Researcher: How does an antibody grip a site where hydrophobic side chains lie among charges and exposed backbone? The target is a helix-turn-helix transcriptional regulator from Phaeodactylibacter sp.

Target: MAMYISKNINFLRKGLGFTQGDVAEKIGKTIATVSDYEKGRSLPPLDITVKLCNLFGVTLDELVSRDLAREGYSPQQPLPKEHTDKGNPELLNRLLVQKLEEVAEELKENYPEAYRKLKLEELIRKGK

Starting antibody Fv: VH: DVHLQESGPGLVKPSQSLSLTCYVTGYSITLVSLWTWIRQFPGNKLEWMGYILFDGSTSYNPSLKNRISITRDTSKNQFFLKLNSVTAEDTASYYCAALVLGPGGFMDYWGQGTTLTVSS VL: QIVLTQSPAIMSASPGEKVTLTCSASSTIDDGNLYWYQQKPGSSPKLWIYSTSNLASGVPARFSGSGSGTSYSLTISSLEAEDGASYFCHQHLVSSSTFGGGTKLEIK

Backbone model:
């Protein structure tokens, strides 16, 4: 049974931009202990391994049993399947409504007569 | 698959606040990743502004710490930048970006950037 | 706060040449947190090399990275015309992320 926990701790820490001190603080150990875990000189006990999973946002199986640097991480439950950005009309509509809200606020602050004449609040309400 | 898009006002008066939204599709902002705001000044100098982690924790560039706020709305899969008390020195292109774990290691994704001008 | 220095700001080279770009840090940094980005005019930066020596997905094998301590480099073994871009080193840390000033590589 291959174990990748030492490699994965090092890989995830560096990718997420943590120092060994950052990790040590979060798991209640010393920098030297974290260094030993990364080098494979000692294995973290189960309670520490669970803390590492929470810190890195991965499952126990992913941290211990998968070579994350080579295999990567595939989210199991992504947001609703996305097409290209040009093919998502609901996203496009939300972006357009958001832009209208930004323009309306700018006009209201800086050009109140133009704001009143254009009736942007009615258009924004209809787009929601 | 993963797409990021900035949205914001383009022009802001001095002393006002800048608010930007990053719209994210194709990846949940609650999965393992770093969600980041970076700006690029005229002359191409890059400055990291801050990030919000997948768990909602934040870290800010110390030079911006008293003016910056980064928040998120996980139900809309969006994260936000607010920068208070802007001056002409805040004129830059603003990017949202992410570093996510993918096949063969970490992969980055950047929005197209949005130019913000601070002018009286 | 750590300073990353990239000199010169502009470098010219011809196709086929070996090119080395350097990044010097004001104090020792963890080589696992040293990244390189490529940026072409009109485009967003792209991760090119992570953790000193690992090529990001899709980066040609002619690129390599090396270094430790305060001295890091990006090397192109045989320059191609499409390699003309600005290259930035970056300390990837959650509390003190910092970019170098960049080197613009121009193709003769």

Modeller: It has to cover the nonpolar surface while finding partners for any polar groups it buries. Every structure and binding effect here is a model's prediction, with no experiment behind it. Numbering is sequential along each chain; antibody residues are marked heavy or light, and all others are the target's.

Researcher: What about tyrosine in place of heavy Ser33, with phenylalanine in place of heavy Leu101?

Modeller: The serine grazes Leu16, and the leucine rests against Phe11 and Tyr73. Predicted binding is weaker, so the starting design remains the incumbent, which only an improvement replaces. No reliable pose emerges; either ring may crowd the interface.

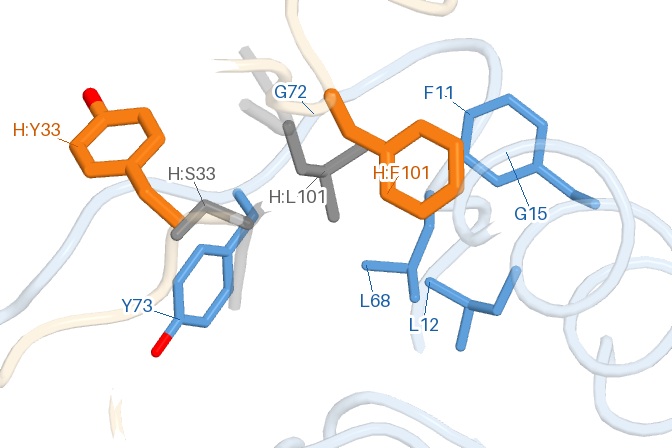
Heavy Tyr33 and Phe101 overlaid on the earlier pose near target Phe11 and Tyr73, with old side chains gray, new ones orange and the target blue. Each close-up shows one of several predicted models, with close polar atoms joined by dashes; the discussion ignores those that don't recur across predictions.

Researcher: Leucine in place of heavy Phe106, and lysine in place of light Tyr35?

Modeller: The phenylalanine covers Phe11, Leu12 and Gly15; the tyrosine brushes Lys14 and Gly15. This variant is far less likely to bind, by the model, and its pose is uncertain. Lost aromatic surface or a positive charge near Lys14 could be responsible.

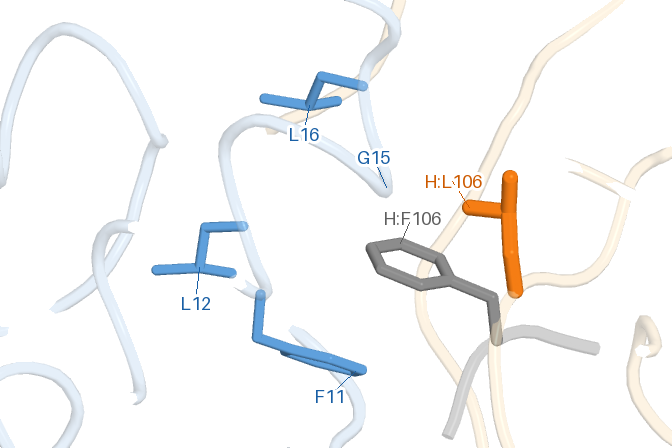
Leucine in place of heavy Phe106, with target Phe11, Leu12 and Gly15.

Researcher: Leucine in place of light Asp30?

Modeller: The aspartate forms a salt bridge with Arg13. Predicted binding is about the same. The pose shifts, leucine skims Thr19, and light Asp31 takes over the bridge, which probably compensates.

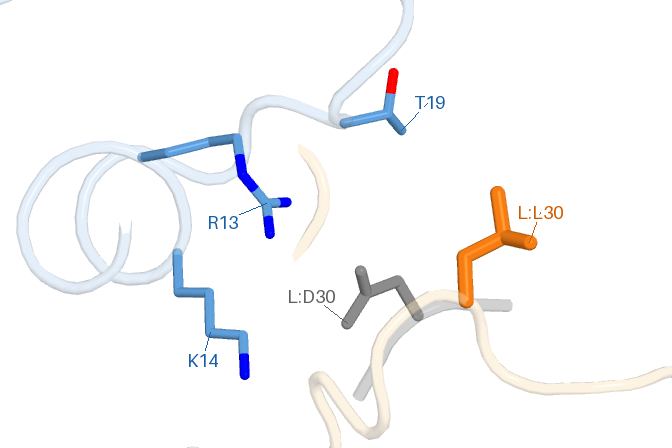
Leucine in place of light Asp30, with target Arg13 and Thr19.

Researcher: Isoleucine in place of heavy Val100, and tryptophan in place of heavy Phe106?

Modeller: The valine has no lasting target contact; the phenylalanine lies on Phe11, Leu12 and Gly15. Predicted binding is stronger, making this the incumbent. Tryptophan keeps those contacts, reaches Leu16 and hydrogen-bonds to the Phe11 backbone, plausibly through its indole NH. Isoleucine stays off the target. In the shifted pose, heavy Leu31 meets Tyr73 and heavy Leu99 meets Gly15. This pair alone cannot apportion credit.

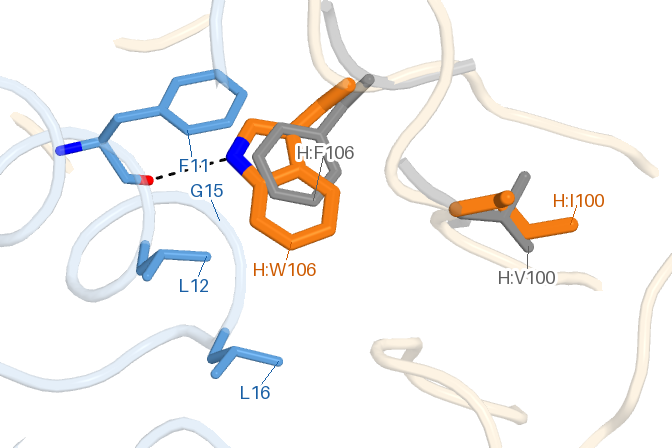
The substitutions to heavy Ile100 and Trp106, with target Phe11 and Leu16.

Researcher: Phenylalanine in place of heavy Leu99?

Modeller: That leucine sits against Gly15. The model finds binding about equally likely. The ring makes no stable contact, and heavy Leu31 leaves Tyr73, suggesting that neither leucine contact is essential.

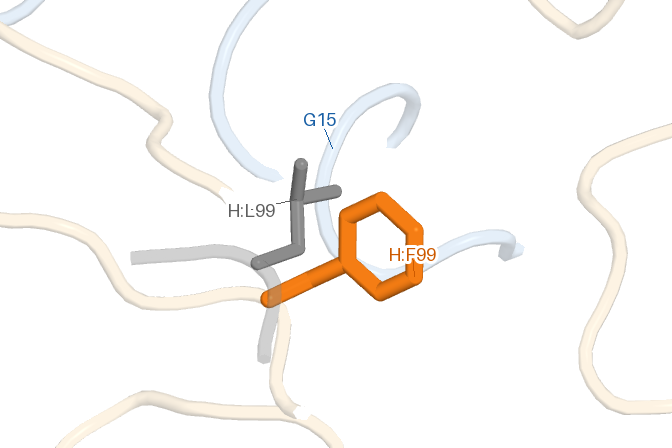
Phenylalanine in place of heavy Leu99, with target Gly15.

Researcher: What about phenylalanine in place of heavy Trp106?

Modeller: Tryptophan spans Phe11, Leu12, Gly15 and Leu16. Reverting weakens predicted binding. The backbone hydrogen bond and Leu16 contact disappear, along with some contacts elsewhere. Since heavy Ile100 remains, this isolates tryptophan's benefit, probably its combination of a broad face and a hydrogen-bond donor.

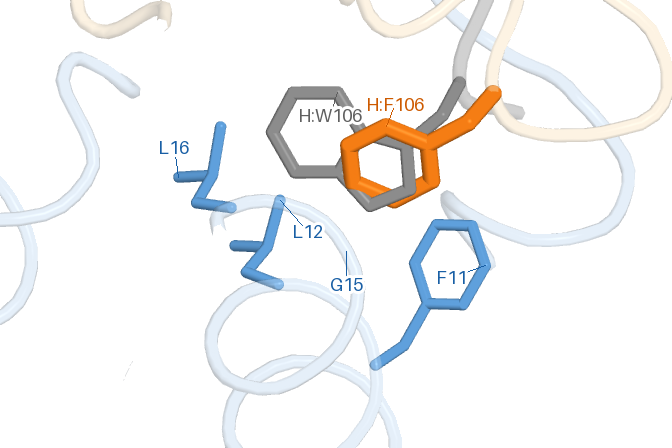
Phenylalanine in place of heavy Trp106 near target Phe11 and Leu16, with the old binder overlaid on the new pose.

Researcher: Lysine in place of light Asn33?

Modeller: The asparagine lightly touches Arg13, Lys14, Gly17, Phe18 and Thr19. Predicted binding is far weaker, with no dependable pose. A longer, positive side chain may fit poorly beside Arg13 and Lys14.

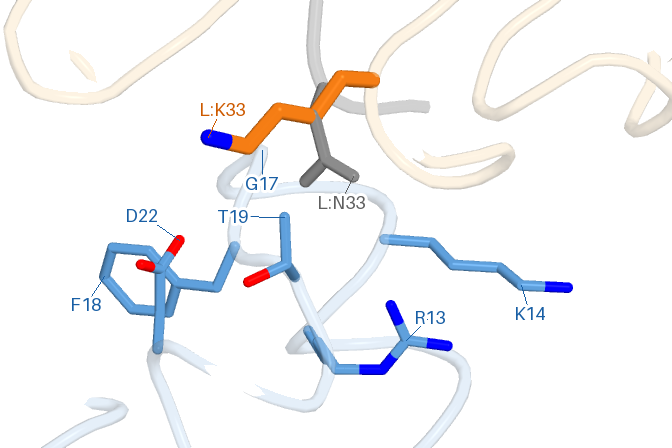
Lysine in place of light Asn33, with target Arg13, Lys14 and Thr19.

Researcher: Alanine in place of heavy Ser33?

Modeller: Serine only just reaches Leu16. Modelled binding hardly changes. Alanine touches it just as lightly, though the pose moves and heavy Leu31 loses Tyr73. The hydroxyl appears dispensable.

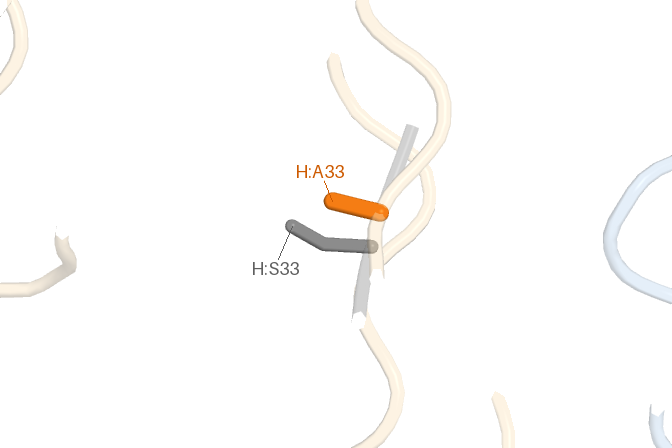
Alanine in place of heavy Ser33, with no target residue near enough to draw.

Researcher: Asparagine in place of heavy Leu31, plus phenylalanine in place of heavy Gly105?

Modeller: The leucine contacts Tyr73, and the glycine makes a backbone-to-backbone hydrogen bond with Ala69. By the model, binding becomes less likely. Asparagine meets Tyr73 and Pro75, but phenylalanine merely grazes Phe11 and Ala69, without that bond. A side chain may hinder the loop's close approach, though either substitution could contribute.

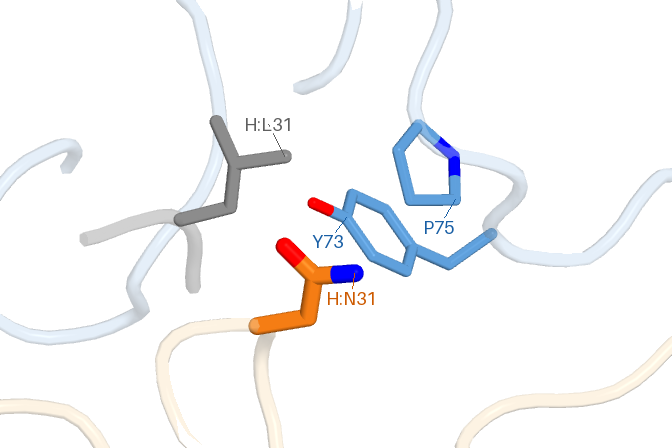
Asparagine in place of heavy Leu31, with target Tyr73 and Pro75.

Researcher: Isoleucine in place of heavy Leu99, with lysine in place of heavy Gly105?

Modeller: The leucine touches Gly15; the glycine bonds to Ala69. The pair gives weaker predicted binding. The pose shifts, isoleucine loses contact, and lysine only brushes Ala69. Losing glycine is again a plausible cause, although light-chain bonds to Arg13 and Lys14 also go.

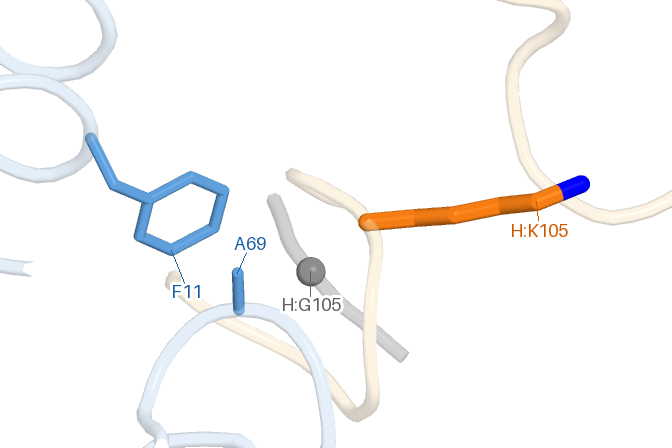
Lysine in place of heavy Gly105, with target Phe11 and Ala69.

Researcher: Leucine in place of heavy Val32, and asparagine in place of heavy Gly104?

Modeller: The valine lies against Leu16 and Tyr73, while the glycine skims Ala69 and Arg70. Predicted binding stays level. Leucine keeps both contacts and asparagine remains marginal, so similar packing probably suffices, even though heavy Trp106 loses Leu16.

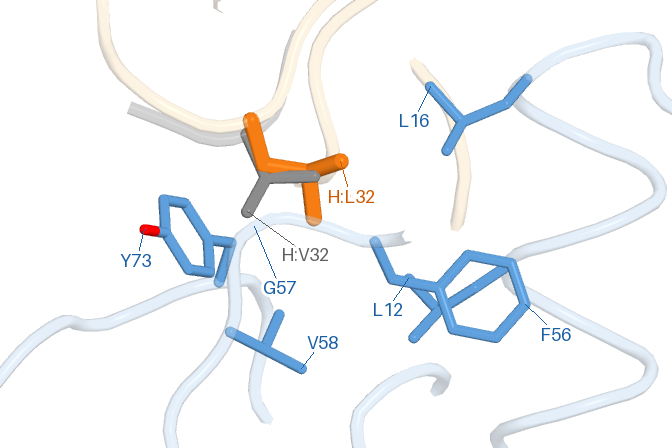
Leucine in place of heavy Val32, with target Leu16 and Tyr73.

Researcher: Phenylalanine in place of light Val94?

Modeller: Valine rests on Gly17 and Phe18, its backbone hydrogen-bonded to that of Gly17. The variant is far more likely to bind, by the model, and becomes the incumbent. Phenylalanine keeps the same partners in a shifted pose, while light Asp30 loses Arg13 and light Tyr35 loses its Lys14 backbone bond. The ring may cover this target loop more fully, but the contacts alone don't explain so large a gain.

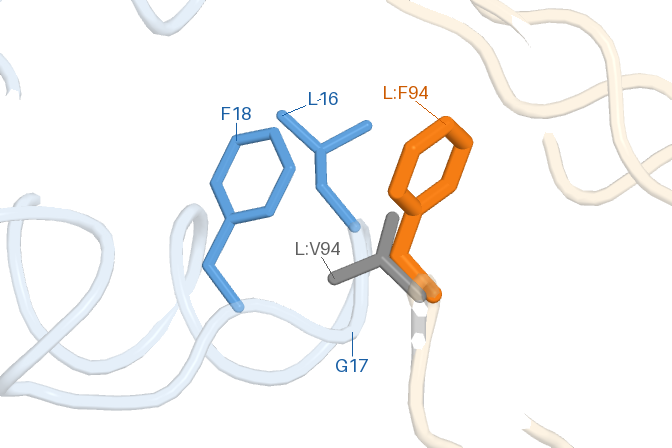
Phenylalanine in place of light Val94 near target Gly17 and Phe18, with the old binder overlaid on the new pose.

Researcher: Isoleucine in place of heavy Leu101, with leucine in place of heavy Gly105?

Modeller: The original leucine contacts Phe11 and Tyr73; the glycine now just grazes Phe11 and Ala69. Binding is predicted to weaken. Isoleucine adds Gly72, and the new leucine touches what glycine did. These contacts offer no explanation, but the loop may need glycine's conformational freedom.

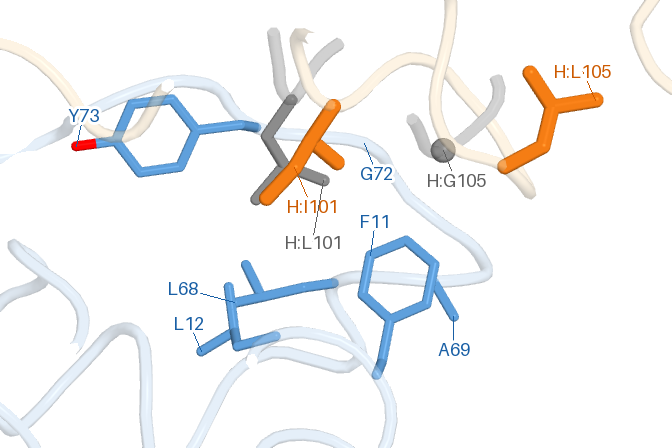
The substitutions to heavy Ile101 and Leu105, with target Phe11, Ala69 and Tyr73.

Researcher: Isoleucine in place of heavy Leu101, with arginine in place of heavy Met107?

Modeller: The leucine sits on Phe11 and Tyr73; the methionine has no persistent target contact. Stronger predicted binding makes this the incumbent. Isoleucine adds Gly72 and a backbone-to-backbone bond with Tyr73, while arginine stays off the target. Heavy Tyr27 gains Tyr73, heavy Pro103 gains Glu71, and heavy Gly104 bonds to the Ala69 backbone. The CDR-H3 loop seems better seated, though neither substitution is isolated.

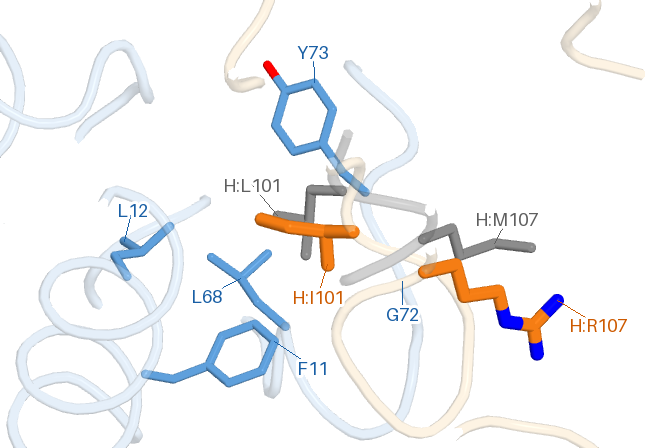
The substitutions to heavy Ile101 and Arg107, with target Phe11, Gly72 and Tyr73.

Researcher: Serine in place of light Asp31?

Modeller: The aspartate forms salt bridges with Arg13 and Lys14 but lies near Glu38. Predicted binding is essentially unchanged. Serine holds no contact, so lost attraction may be offset by relieved repulsion.

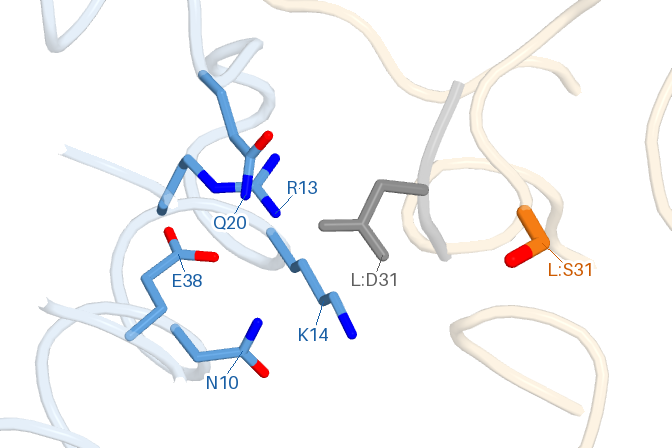
Serine in place of light Asp31, with target Arg13, Lys14 and Glu38.

Researcher: Proline in place of heavy Leu31, and histidine in place of light Phe94?

Modeller: The leucine meets Tyr73 and Pro75; the phenylalanine covers Gly17 and Phe18. The model makes binding less likely. Proline retains both partners, and histidine keeps Phe18 and the backbone bond but loses its packing against Gly17. Heavy Tyr27 also leaves Tyr73. The smaller, more polar ring or proline's rigidity could account for it.

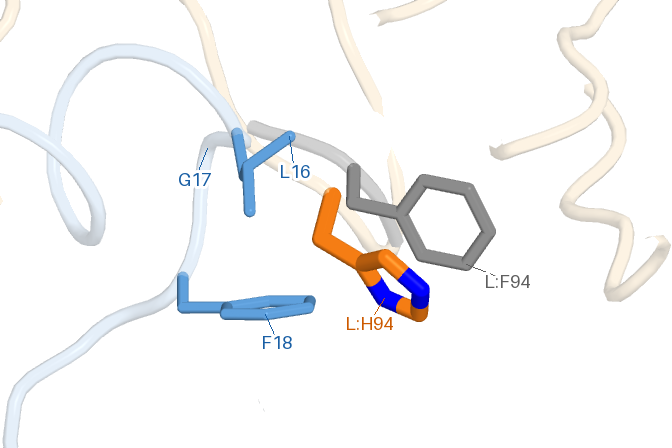
Histidine in place of light Phe94, with target Gly17 and Phe18.

Researcher: Which design comes out best?

Modeller: The incumbent carrying heavy Ile100, Ile101, Trp106 and Arg107, with light Phe94. Its predicted binding is far stronger than the starting design's, and its interface is confidently modelled.

Sequence: VH: DVHLQESGPGLVKPSQSLSLTCYVTGYSITLVSLWTWIRQFPGNKLEWMGYILFDGSTSYNPSLKNRISITRDTSKNQFFLKLNSVTAEDTASYYCAALIIGPGGWRDYWGQGTTLTVSS VL: QIVLTQSPAIMSASPGEKVTLTCSASSTIDDGNLYWYQQKPGSSPKLWIYSTSNLASGVPARFSGSGSGTSYSLTISSLEAEDGASYFCHQHLFSSSTFGGGTKLEIK

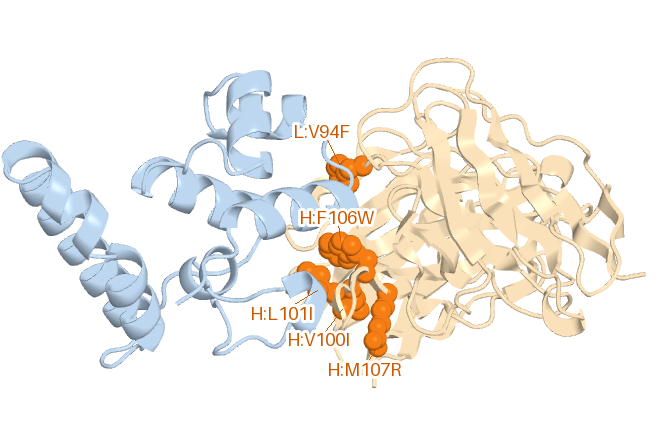
The final complex, with the target pale blue, the binder pale orange and substituted side chains as orange spheres.

Researcher: What does this target want from a binder?

Modeller: The predictions favor hydrophobic packing combined with hydrogen bonds to the target's backbone. The clearest preferences are tryptophan at heavy 106, over the Phe11 helix, and phenylalanine at light 94, against Gly17 and Phe18. They also favor isoleucine at heavy 101 beside Tyr73, with the evidence limited to its pairing with heavy Arg107. Either valine or leucine at heavy 32 can cover Leu16 and Tyr73, and the salt bridges to Arg13 and Lys14 seem expendable.

They argue against lysine at light 33, and for keeping glycine at heavy 105, although every replacement there comes with another substitution. Also disfavored are the paired aromatics at heavy 33 and 101, and leucine at heavy 106 together with lysine at light 35.